# Two helices on a helical groove: designing a binder for FDA94_15970

The target is the nucleoid-associated protein FDA94_15970 from Actinomycetota, possibly only one domain of it. Proteins of this class bind and organize bacterial DNA.

Target sequence: MQQLLEQAQLMQQQLVSAQQELNDAEVQGSAGGGLVVATVNGSGELLELKISPKVIDSGDAAETAETVADLVIAAVRDAVRAAGELQQEKLGPLSQGLGQLPGF

Starting binder sequence: SEEEELRELRRLLRSLERHLRRLQARAAAIAAAGGGSREARRRRRRILRALRELISRVQNHIRDIREFLAENQ

Backbone model:
């Protein structure tokens, strides 16, 4: 029992810590040279979009709408890519087993 | 005491089950993602492999706890 309890406690503590770090992290992606910036957390949840008024073409609202949509998709994809890298950093060591020393 | 240790194992079991569901949902979301460059697809495959290995390890802990609790009810 004690060995089972210790192993389960360690795994649970590592999972809780990794999940908290991912939830607390904010990761950004951008598109159009910064015209659209998306912020996601480490789990990939969208938290914020910032869209520059510079994307607006006052002479063509339909074109502006399409351009904005395309840039938003690209910015969110870029942010999600970066969040995936963070997920690998935080979760990857746990997949290799609890035999790794603390701090790796 | 043995009673306190069994209570802790039950608490850990519930916690591990919650985290397993989160890991499985994350793996499903990544697997459903499409597109991207060749590098992005390769990176996604690496993440999925690591995540599935972690899921398996968590499932093993859950199985061991469940078996122990069933023998000591």
């Amino acid at each position: 029992m004690q060995q089972l309890l210790e192993q389960a406690q360690l795994m649970q503590q590592q999972l809780v810590s990794a999940q908290q770090e991912l939830n607390d992290a904010e990761v950004q992606g951008s598109a159009g040279g910064g015209l659209v910036v998306a912020t996601v957390n480490g789990s990939g949840e969208l938290l914020e979009l910032k869209i520059s008024p510079k994307v607006i073409d006052s002479g063509d609202a339909a074109e502006t709408a399409e351009t904005v949509a395309d840039l938003v998709i690209a910015a969110v994809r870029d942010a999600v890519r970066a969040a995936g890298e963070l997920q690998q950093e935080k979760l990857g060591p746990l997949s290799q087993g609890l035999g790794q020393l603390p701090g790796f | 005491s043995e009673e306190e240790e069994l209570r802790e194992l039950r608490r850990l079991l519930r916690s591990l089950e919650r985290h397993l569901r989160r890991l499985q949902a994350r793996a499903a979301a990544i697997a459903a993602a499409g597109g991207g460059s060749r590098e992005a697809r390769r990176r996604r495959r690496r993440i999925l492999r690591a995540l599935r290995e972690l899921i398996s390890r968590v499932q093993n802990h859950i199985r061991d706890i469940r078996e122990f609790l069933a023998e000591n009810q």

## The site and the two binder helices

The binder is a 73-residue minibinder, two helices joined by a glycine-rich turn. Its site on the target is made mostly of two helices. One is the N-terminal helix, from Q2 to about N23, which offers a greasy strip (L4, L5, A8, M11, L15, V16) edged with glutamines. The other runs from R77 to Q96, charged at its start (R77, R81, E85) and greasier toward L91 and L94. The loop residues M1, G42, S43 and G97 complete the site.

Binder helix 1 follows the target's N-terminal helix: E2, E5 and L9 lie near M1 and L5, L12 and L16 near Q12, and H19 near L15 and V16. Binder helix 2 starts beside R81, passes Q88 and L91 in its middle, and ends with H61, I65 and F68 over Q7, L4 and M1. Every structure and every outcome below is computed, not measured at the bench, so whether any of these designs binds is unknown.

## The ends of helix 1 and the middle of helix 2

The first variant combines E5->D and R26->I, and it is predicted to bind worse than the parent sequence, which stays in place. Binder D5 still reaches the target's M1 and L5. R26 gives up its hydrogen bond to the target's Q19 and its contact with L91, and I26 rests on Q87 instead. Elsewhere, binder R57 loses its hydrogen bond to the backbone of L94, while R22 gains one to S43. The contacts do not show which replacement is responsible.

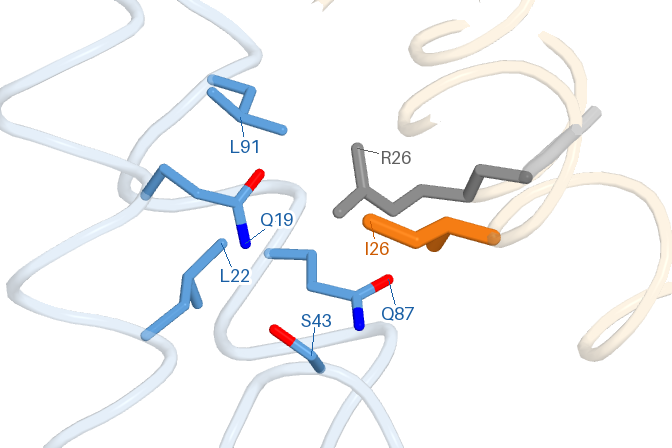
Close-up of R26->I, with the old side chain gray, the new one orange, and target residues Q19, L22, S43, Q87 and L91 blue. In every panel, a dashed line is a polar contact in that particular model; only those that persist from model to model count as bonds in the text.

Next come E2->I and A50->Q. Together they bring a large predicted loss of affinity, and the parent sequence is kept. In the parent, E2 sits against the target's M1, and A50 only brushes S95. The variant has no reliable predicted placement, so there are no new contacts to compare. One possible inference is that the longer Q50 is hard to fit where a small alanine sat, but E2->I cannot be excluded.

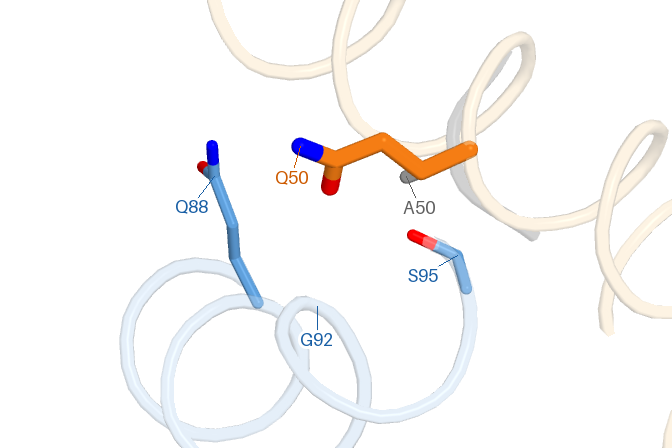
Close-up of A50->Q laid onto the earlier design's pose, with target residues Q88, G92 and S95.

E2->V with R57->N is expected to leave affinity about where it was, so the parent sequence does not change. V2 merely grazes the target's M1. N57 trades a hydrogen bond to the backbone of L94 for one to the backbone of S95, which suggests that a shorter polar side chain can do a similar job here. Around them, binder L16 gains M11 and H19 gains hydrogen bonds to the target's Q19, while L9 loses M1 and both R26 and L54 lose L91.

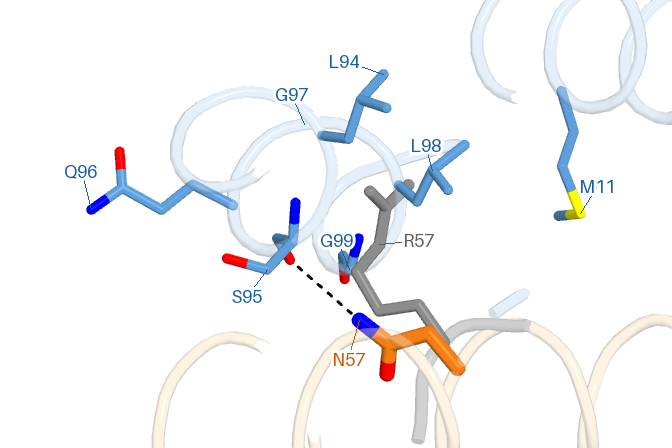
Close-up of R57->N, with target residues M11, L94, S95, Q96, G97, L98 and G99.

## Position 19 and the tail of helix 2

The variant with H19->F, R46->T and F68->M is predicted to bind far worse, and the parent sequence stands. In the parent, H19 lies against the target's L15 and V16, R46 just reaches Q88, and F68 covers M1 and L4. The model gives no dependable pose for the variant, so the contacts cannot explain the loss or divide it among the three replacements.

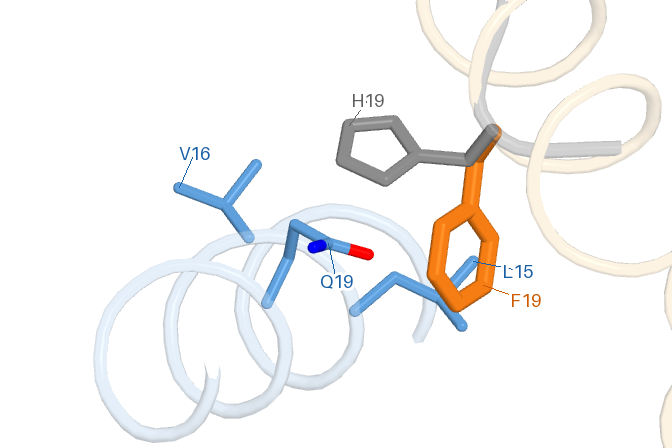
Close-up of H19->F laid onto the earlier design's pose, with target residues L15, V16 and Q19.

R22->I and F68->V together give a predicted gain, and this variant becomes the parent sequence. Binder I22, like R22 before it, only skims the target's Q19. V68 keeps L4 but lets go of M1. Nearby on helix 2, V58 now meets M11 and D64 meets L4. A plausible inference is that the smaller V68 lets the end of helix 2 settle more closely, though R22->I may contribute as well.

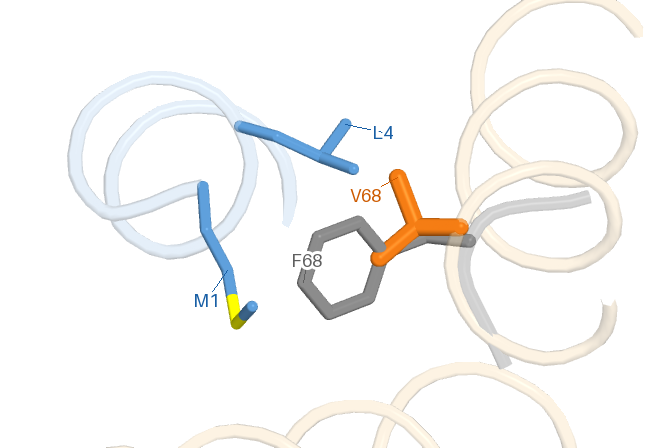
Close-up of F68->V, with target residues M1 and L4.

Two neighbors on the same face of helix 2 change next, H61->F and I65->L. A large predicted loss follows, and the parent sequence is retained. F61 actually touches more of the target than H61 did, adding L4 and A8 to Q7 and M11, and L65 still meets L4. But the whole pose shifts: binder L12 and S15 lose their contacts with Q12, and R26 loses its hydrogen bond to S43. The bulk of F61 may push the helix out of register with its surroundings, although I65->L is not ruled out.

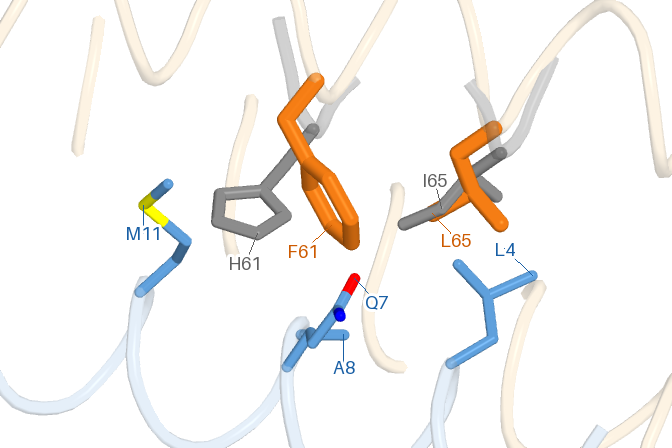
Close-up of H61->F and I65->L, with the old binder laid onto the new pose and target residues L4, Q7, A8 and M11.

R43->N plus R57->V is predicted to bind about as well as the parent sequence, which is kept. R43 has a mixed setting, with a salt bridge to the target's E85 but a like charge close by in R81; N43 makes no lasting contact. V57 gives up the hydrogen bond to the backbone of L94 and rests against S95, L98 and G99. The balance of attraction and repulsion around R43 may be why losing it costs so little.

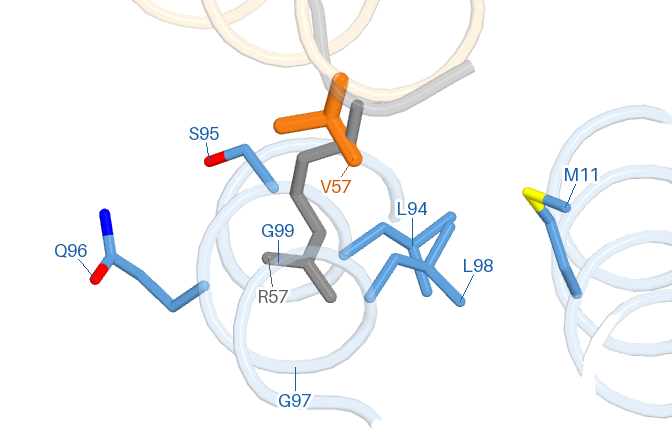
Close-up of R57->V, with target residues M11, L94, S95, Q96, G97, L98 and G99.

## The face of helix 1 along the target's N-terminal helix

L9->A, H19->Y and H61->Q come as a set, and no clear change in affinity is expected; the parent sequence carries on. A9 loses nearly everything L9 held, namely M1, L4 and L5. Y19 keeps L15 and V16 and adds the target's Q19, while Q61 keeps Q7 and M11 and adds A8. The new contacts at 19 and 61 may offset the loss at 9, but the set does not separate them.

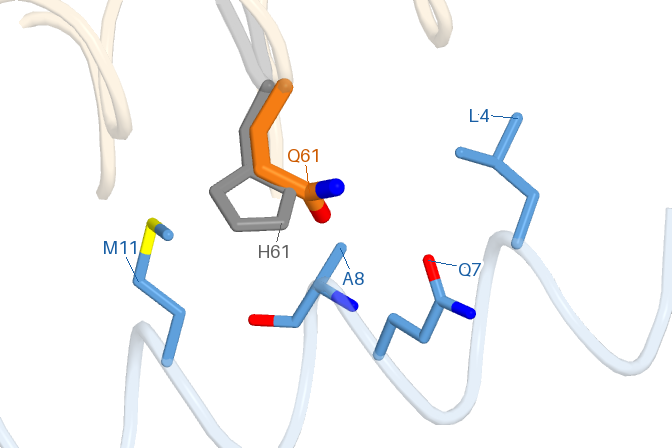
Close-up of H61->Q, with target residues L4, Q7, A8 and M11.

Position 9 changes again, now as L9->N with L12->I and V58->A. This variant is expected to reduce affinity by a large margin, so the parent sequence remains. In that parent, L9 covers M1, L4 and L5, L12 sits among A8, Q9 and Q12, and V58 touches M11. The variant has no trustworthy pose. A polar asparagine facing leucines is a reasonable suspect, but the other two replacements are possible causes too.

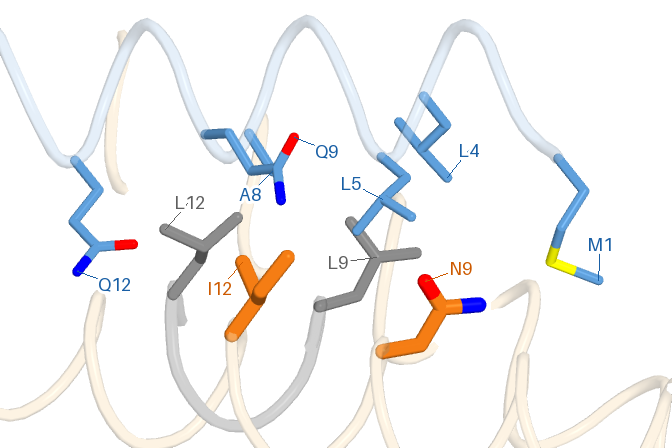
Close-up of L12->I and L9->N, with target residues M1, L4, L5, A8, Q9 and Q12.

With E5->Q and H19->Q, the binder is predicted to bind better, and these two replacements are carried forward. Q5 holds L5, picks up M1 and forms a hydrogen bond to the target's Q2. Binder Q19 keeps L15 and V16 and forms hydrogen bonds to the target's Q19 through both its side chain and its backbone. Glutamine is polar and uncharged, which plausibly suits a strip edged with glutamines. The gain belongs to the pair, not to either one alone.

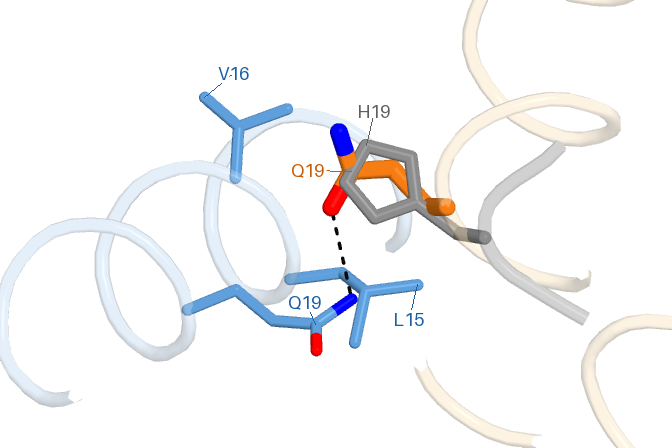
Close-up of H19->Q, with target residues L15, V16 and Q19.

## Helix 2 beside R81, Q88 and L91

A40->N, R43->V and I47->V are expected to enhance affinity, and the parent sequence now includes all three. A40 had no steady partner, whereas N40 makes a hydrogen bond to the backbone of R77. V43 sits against G84 and E85, where R43 only skimmed R81, and V47 keeps G84 and adds Q87. The hydrogen bonds between binder Q19 and the target's Q19 disappear, yet the prediction still improves. An uncharged V43 avoids placing a positive charge near R81, which may help, but the effects of the three replacements cannot be separated.

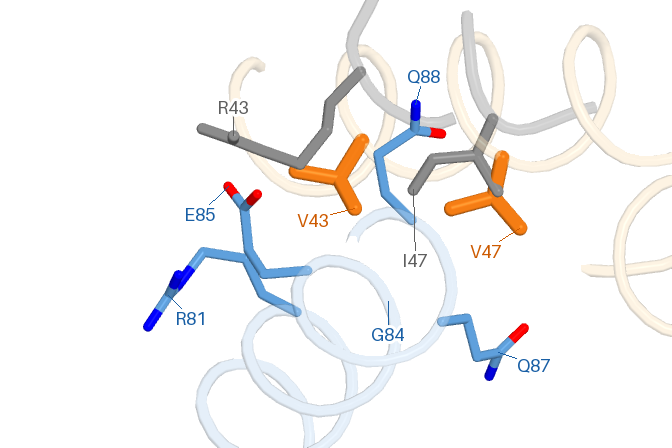
Close-up of I47->V and R43->V, with target residues R81, G84, E85, Q87 and Q88.

A50->T with H61->I brings a further predicted gain, and this variant becomes the parent sequence in turn. T50 forms a hydrogen bond to the target's Q88 and rests on L91, where A50 had only loose contacts. I61 keeps Q7 and M11 and adds A8. A greasy, mid-sized side chain at 61 plausibly suits the A8 and M11 surface, though T50 may deserve some or all of the credit.

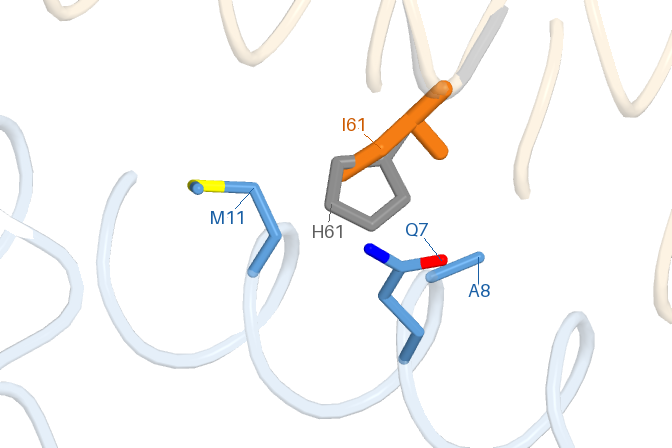
Close-up of H61->I, with target residues Q7, A8 and M11.

For L12->I with E39->D, the model sees affinity as essentially unchanged, and the parent sequence stays. I12 keeps all three of L12's neighbors: A8, Q9 and Q12. D39, one carbon shorter than E39, loses the salt bridge to R81 and hardly reaches it. This hints that the salt bridge adds little in the prediction, unless I12 quietly compensates.

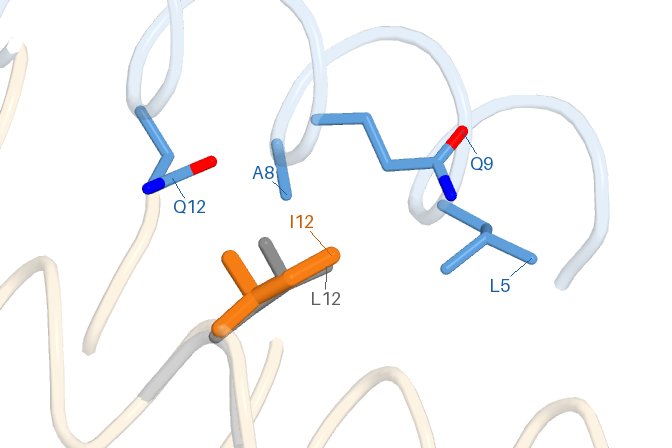
Close-up of L12->I, with target residues L5, A8, Q9 and Q12.

Q5->E restores the starting residue at position 5, and T50->I joins it. Predicted affinity holds steady, and the parent sequence is not replaced. E5 keeps M1 and L5 but loses the hydrogen bond to the target's Q2. I50 gives up its hydrogen bond to Q88 in exchange for contact with Q88, L91 and G92. Greasy contact at 50 may make up for the lost polar one.

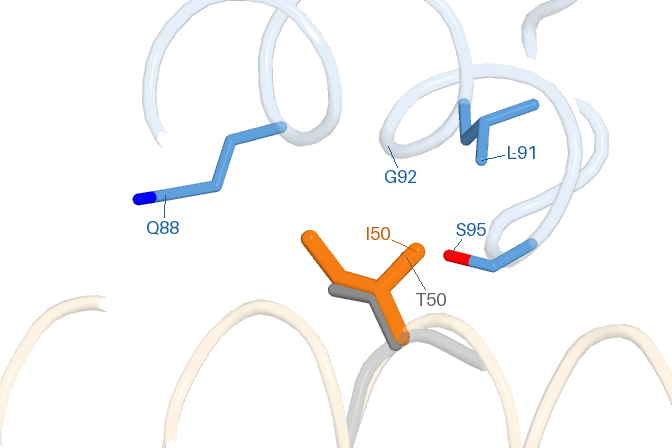
Close-up of T50->I, with target residues Q88, L91, G92 and S95.

E39->R, N40->R and E53->Y together produce a predicted loss, and the parent sequence is kept. R39 swaps a salt bridge with the target's R81 for a like charge beside it. R40 loses the hydrogen bond to the backbone of R77 and lies against R77 and R81. Y53 scarcely meets S95. Crowding positive charge around two target arginines is the likeliest reason, though E53->Y is not cleared.

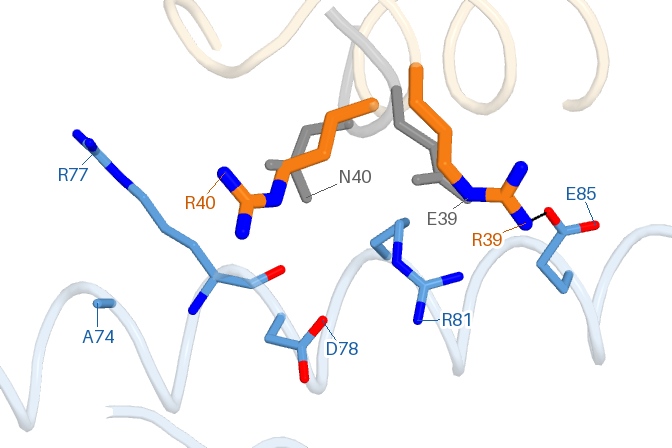
Close-up of N40->R and E39->R, with target residues A74, R77, D78, R81 and E85.

## The core of helix 1 and its edges

L16->T and V43->A are predicted to bind far worse together, and the parent sequence remains. T16 loses M11 and only grazes Q12; A43 loses R81, G84 and E85 altogether. Binder L23 also lets go of L15, and N40 loses its hydrogen bond to the backbone of R77. Replacing leucine with a smaller, more polar residue beside M11 probably hurts, but V43->A may share the blame.

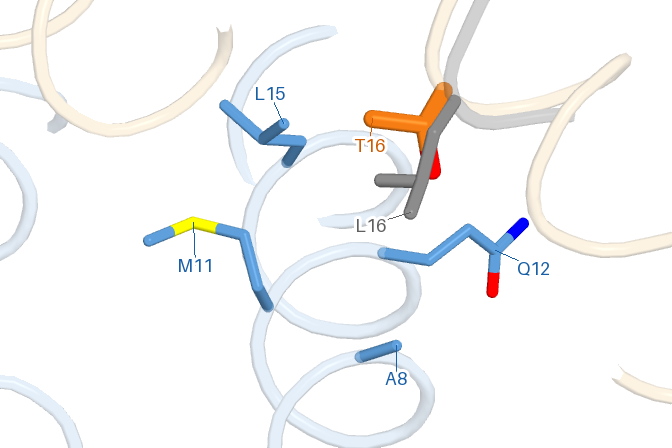
Close-up of L16->T, with target residues A8, M11, Q12 and L15.

L9->W, Q19->M and V68->L bring a large predicted loss, so the parent sequence holds. W9 meets L4 and L5 but not M1, M19 meets L15 and L98 but not V16, and L68 exchanges L4 for M1. The pose shifts, and binder Q5, L6 and E8 lose their contacts with L5 or M1. Tryptophan's bulk may force the helix to move, but any of the three could be involved.

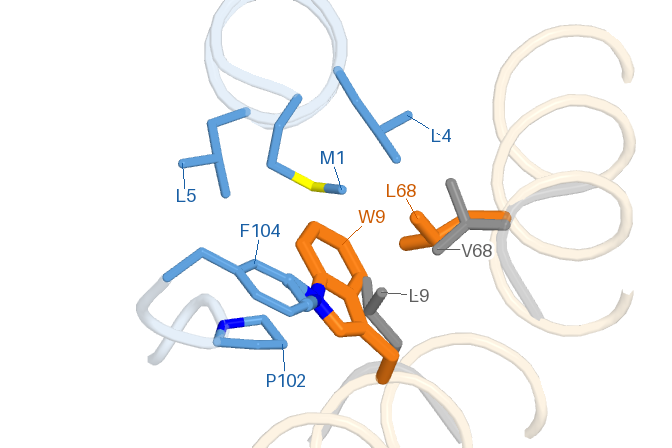
Close-up of L9->W and V68->L, with the old binder laid onto the new pose and target residues M1, L4, L5, P102 and F104.

R26->L with R46->E is predicted to make no real difference, and the parent sequence is unchanged. L26 gives up hydrogen bonds to the target's Q19 and S43 and rests on S43 and Q87. E46 loses Q88 and ends up near the like charge of E85. The contacts do not explain why these losses cost nothing overall.

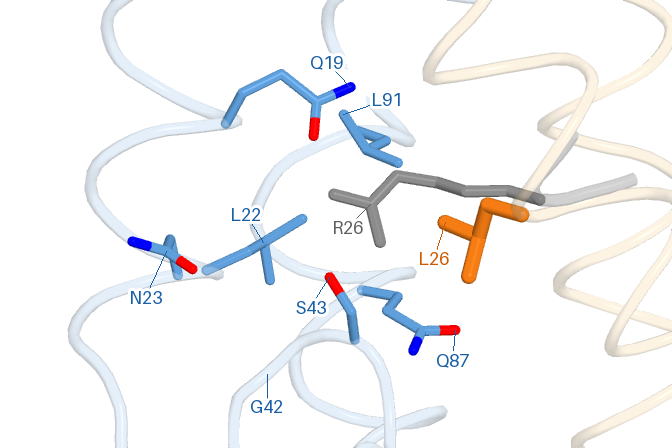
Close-up of R26->L, with target residues Q19, L22, N23, G42, S43, Q87 and L91.

E2->R with R7->A leaves predicted affinity level, so the parent sequence stands. R2 grazes the target's M1 just as E2 does, and position 7 has no steady target contact before or after. With so little contact at either site, a flat result is unsurprising.

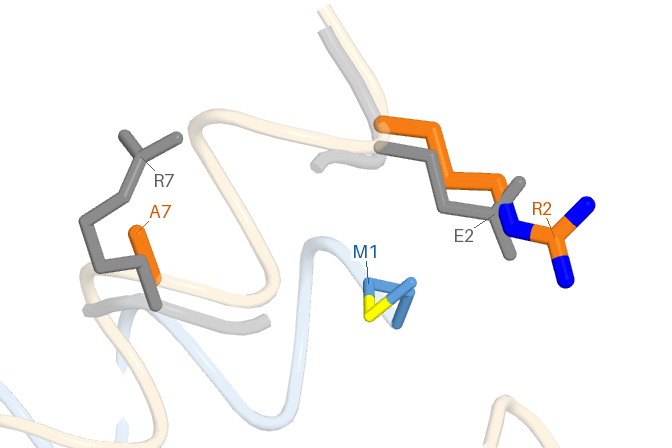
Close-up of E2->R and R7->A, with target residue M1.

## The final complex

The best design overall is the parent sequence that gained T50 and I61. It differs from the start at nine positions (Q5, Q19, I22, N40, V43, V47, T50, I61 and V68) and is predicted to bind far better than the starting binder.

Final binder sequence: SEEEQLRELRRLLRSLERQLRILQARAAAIAAAGGGSRENRRVRRRVLRTLRELISRVQNIIRDIREVLAENQ

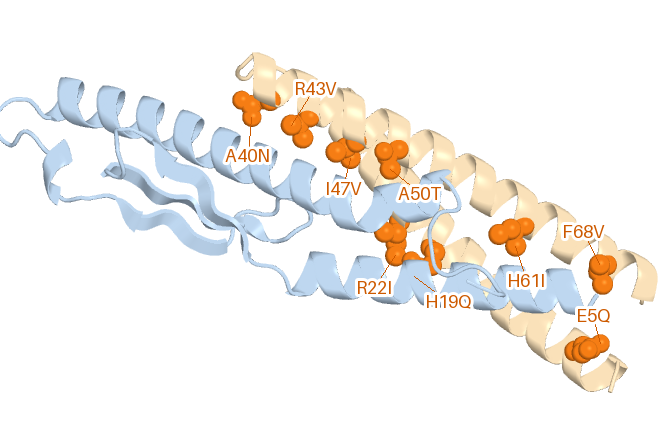
The whole final complex, with the target pale blue, the binder pale orange, and side chains that differ from the start as orange spheres.

## What this target wants from a binder

The predictions favor a greasy seam along the target's N-terminal helix. On helix 1, L9, L12 and L16 line it. Position 12 seems to accept isoleucine, which appears in one neutral set and one poor one, and position 9 may accept alanine, but sets that put asparagine or tryptophan at 9, or threonine at 16, all lose heavily. On helix 2, L54, V58, I61, I65 and V68 cover M11, L4 and their neighbors. Mid-sized aliphatic side chains look best here: valine at 68 and isoleucine at 61 both arrive in predicted gains, while phenylalanine at 61 and methionine or leucine at 68 appear only in sets that fail badly.

At position 19, beside L15 and V16, the predictions lean toward glutamine. Tyrosine comes in a neutral set, and phenylalanine and methionine in poor ones. Since glutamine's hydrogen bonds there come and go, they are not a feature to count on.

Where helix 2 passes R77 and R81, avoiding extra positive charge looks wise. N40 and V43 belong to a predicted gain, while arginine at 39 and 40 belongs to a loss. The E39 salt bridge itself seems dispensable. At 50, threonine and isoleucine both look workable against Q88 and L91, whereas glutamine is a doubtful choice.

Positions 7 and 57 appear tolerant, and so does position 2, apart from isoleucine's place in one poor set; none looks like a source of large gains. Position 5 shows no clear preference between glutamate and glutamine, and position 26 gives mixed results. Because every replacement was tried in company, these preferences are best treated as hypotheses, to be tested one change at a time.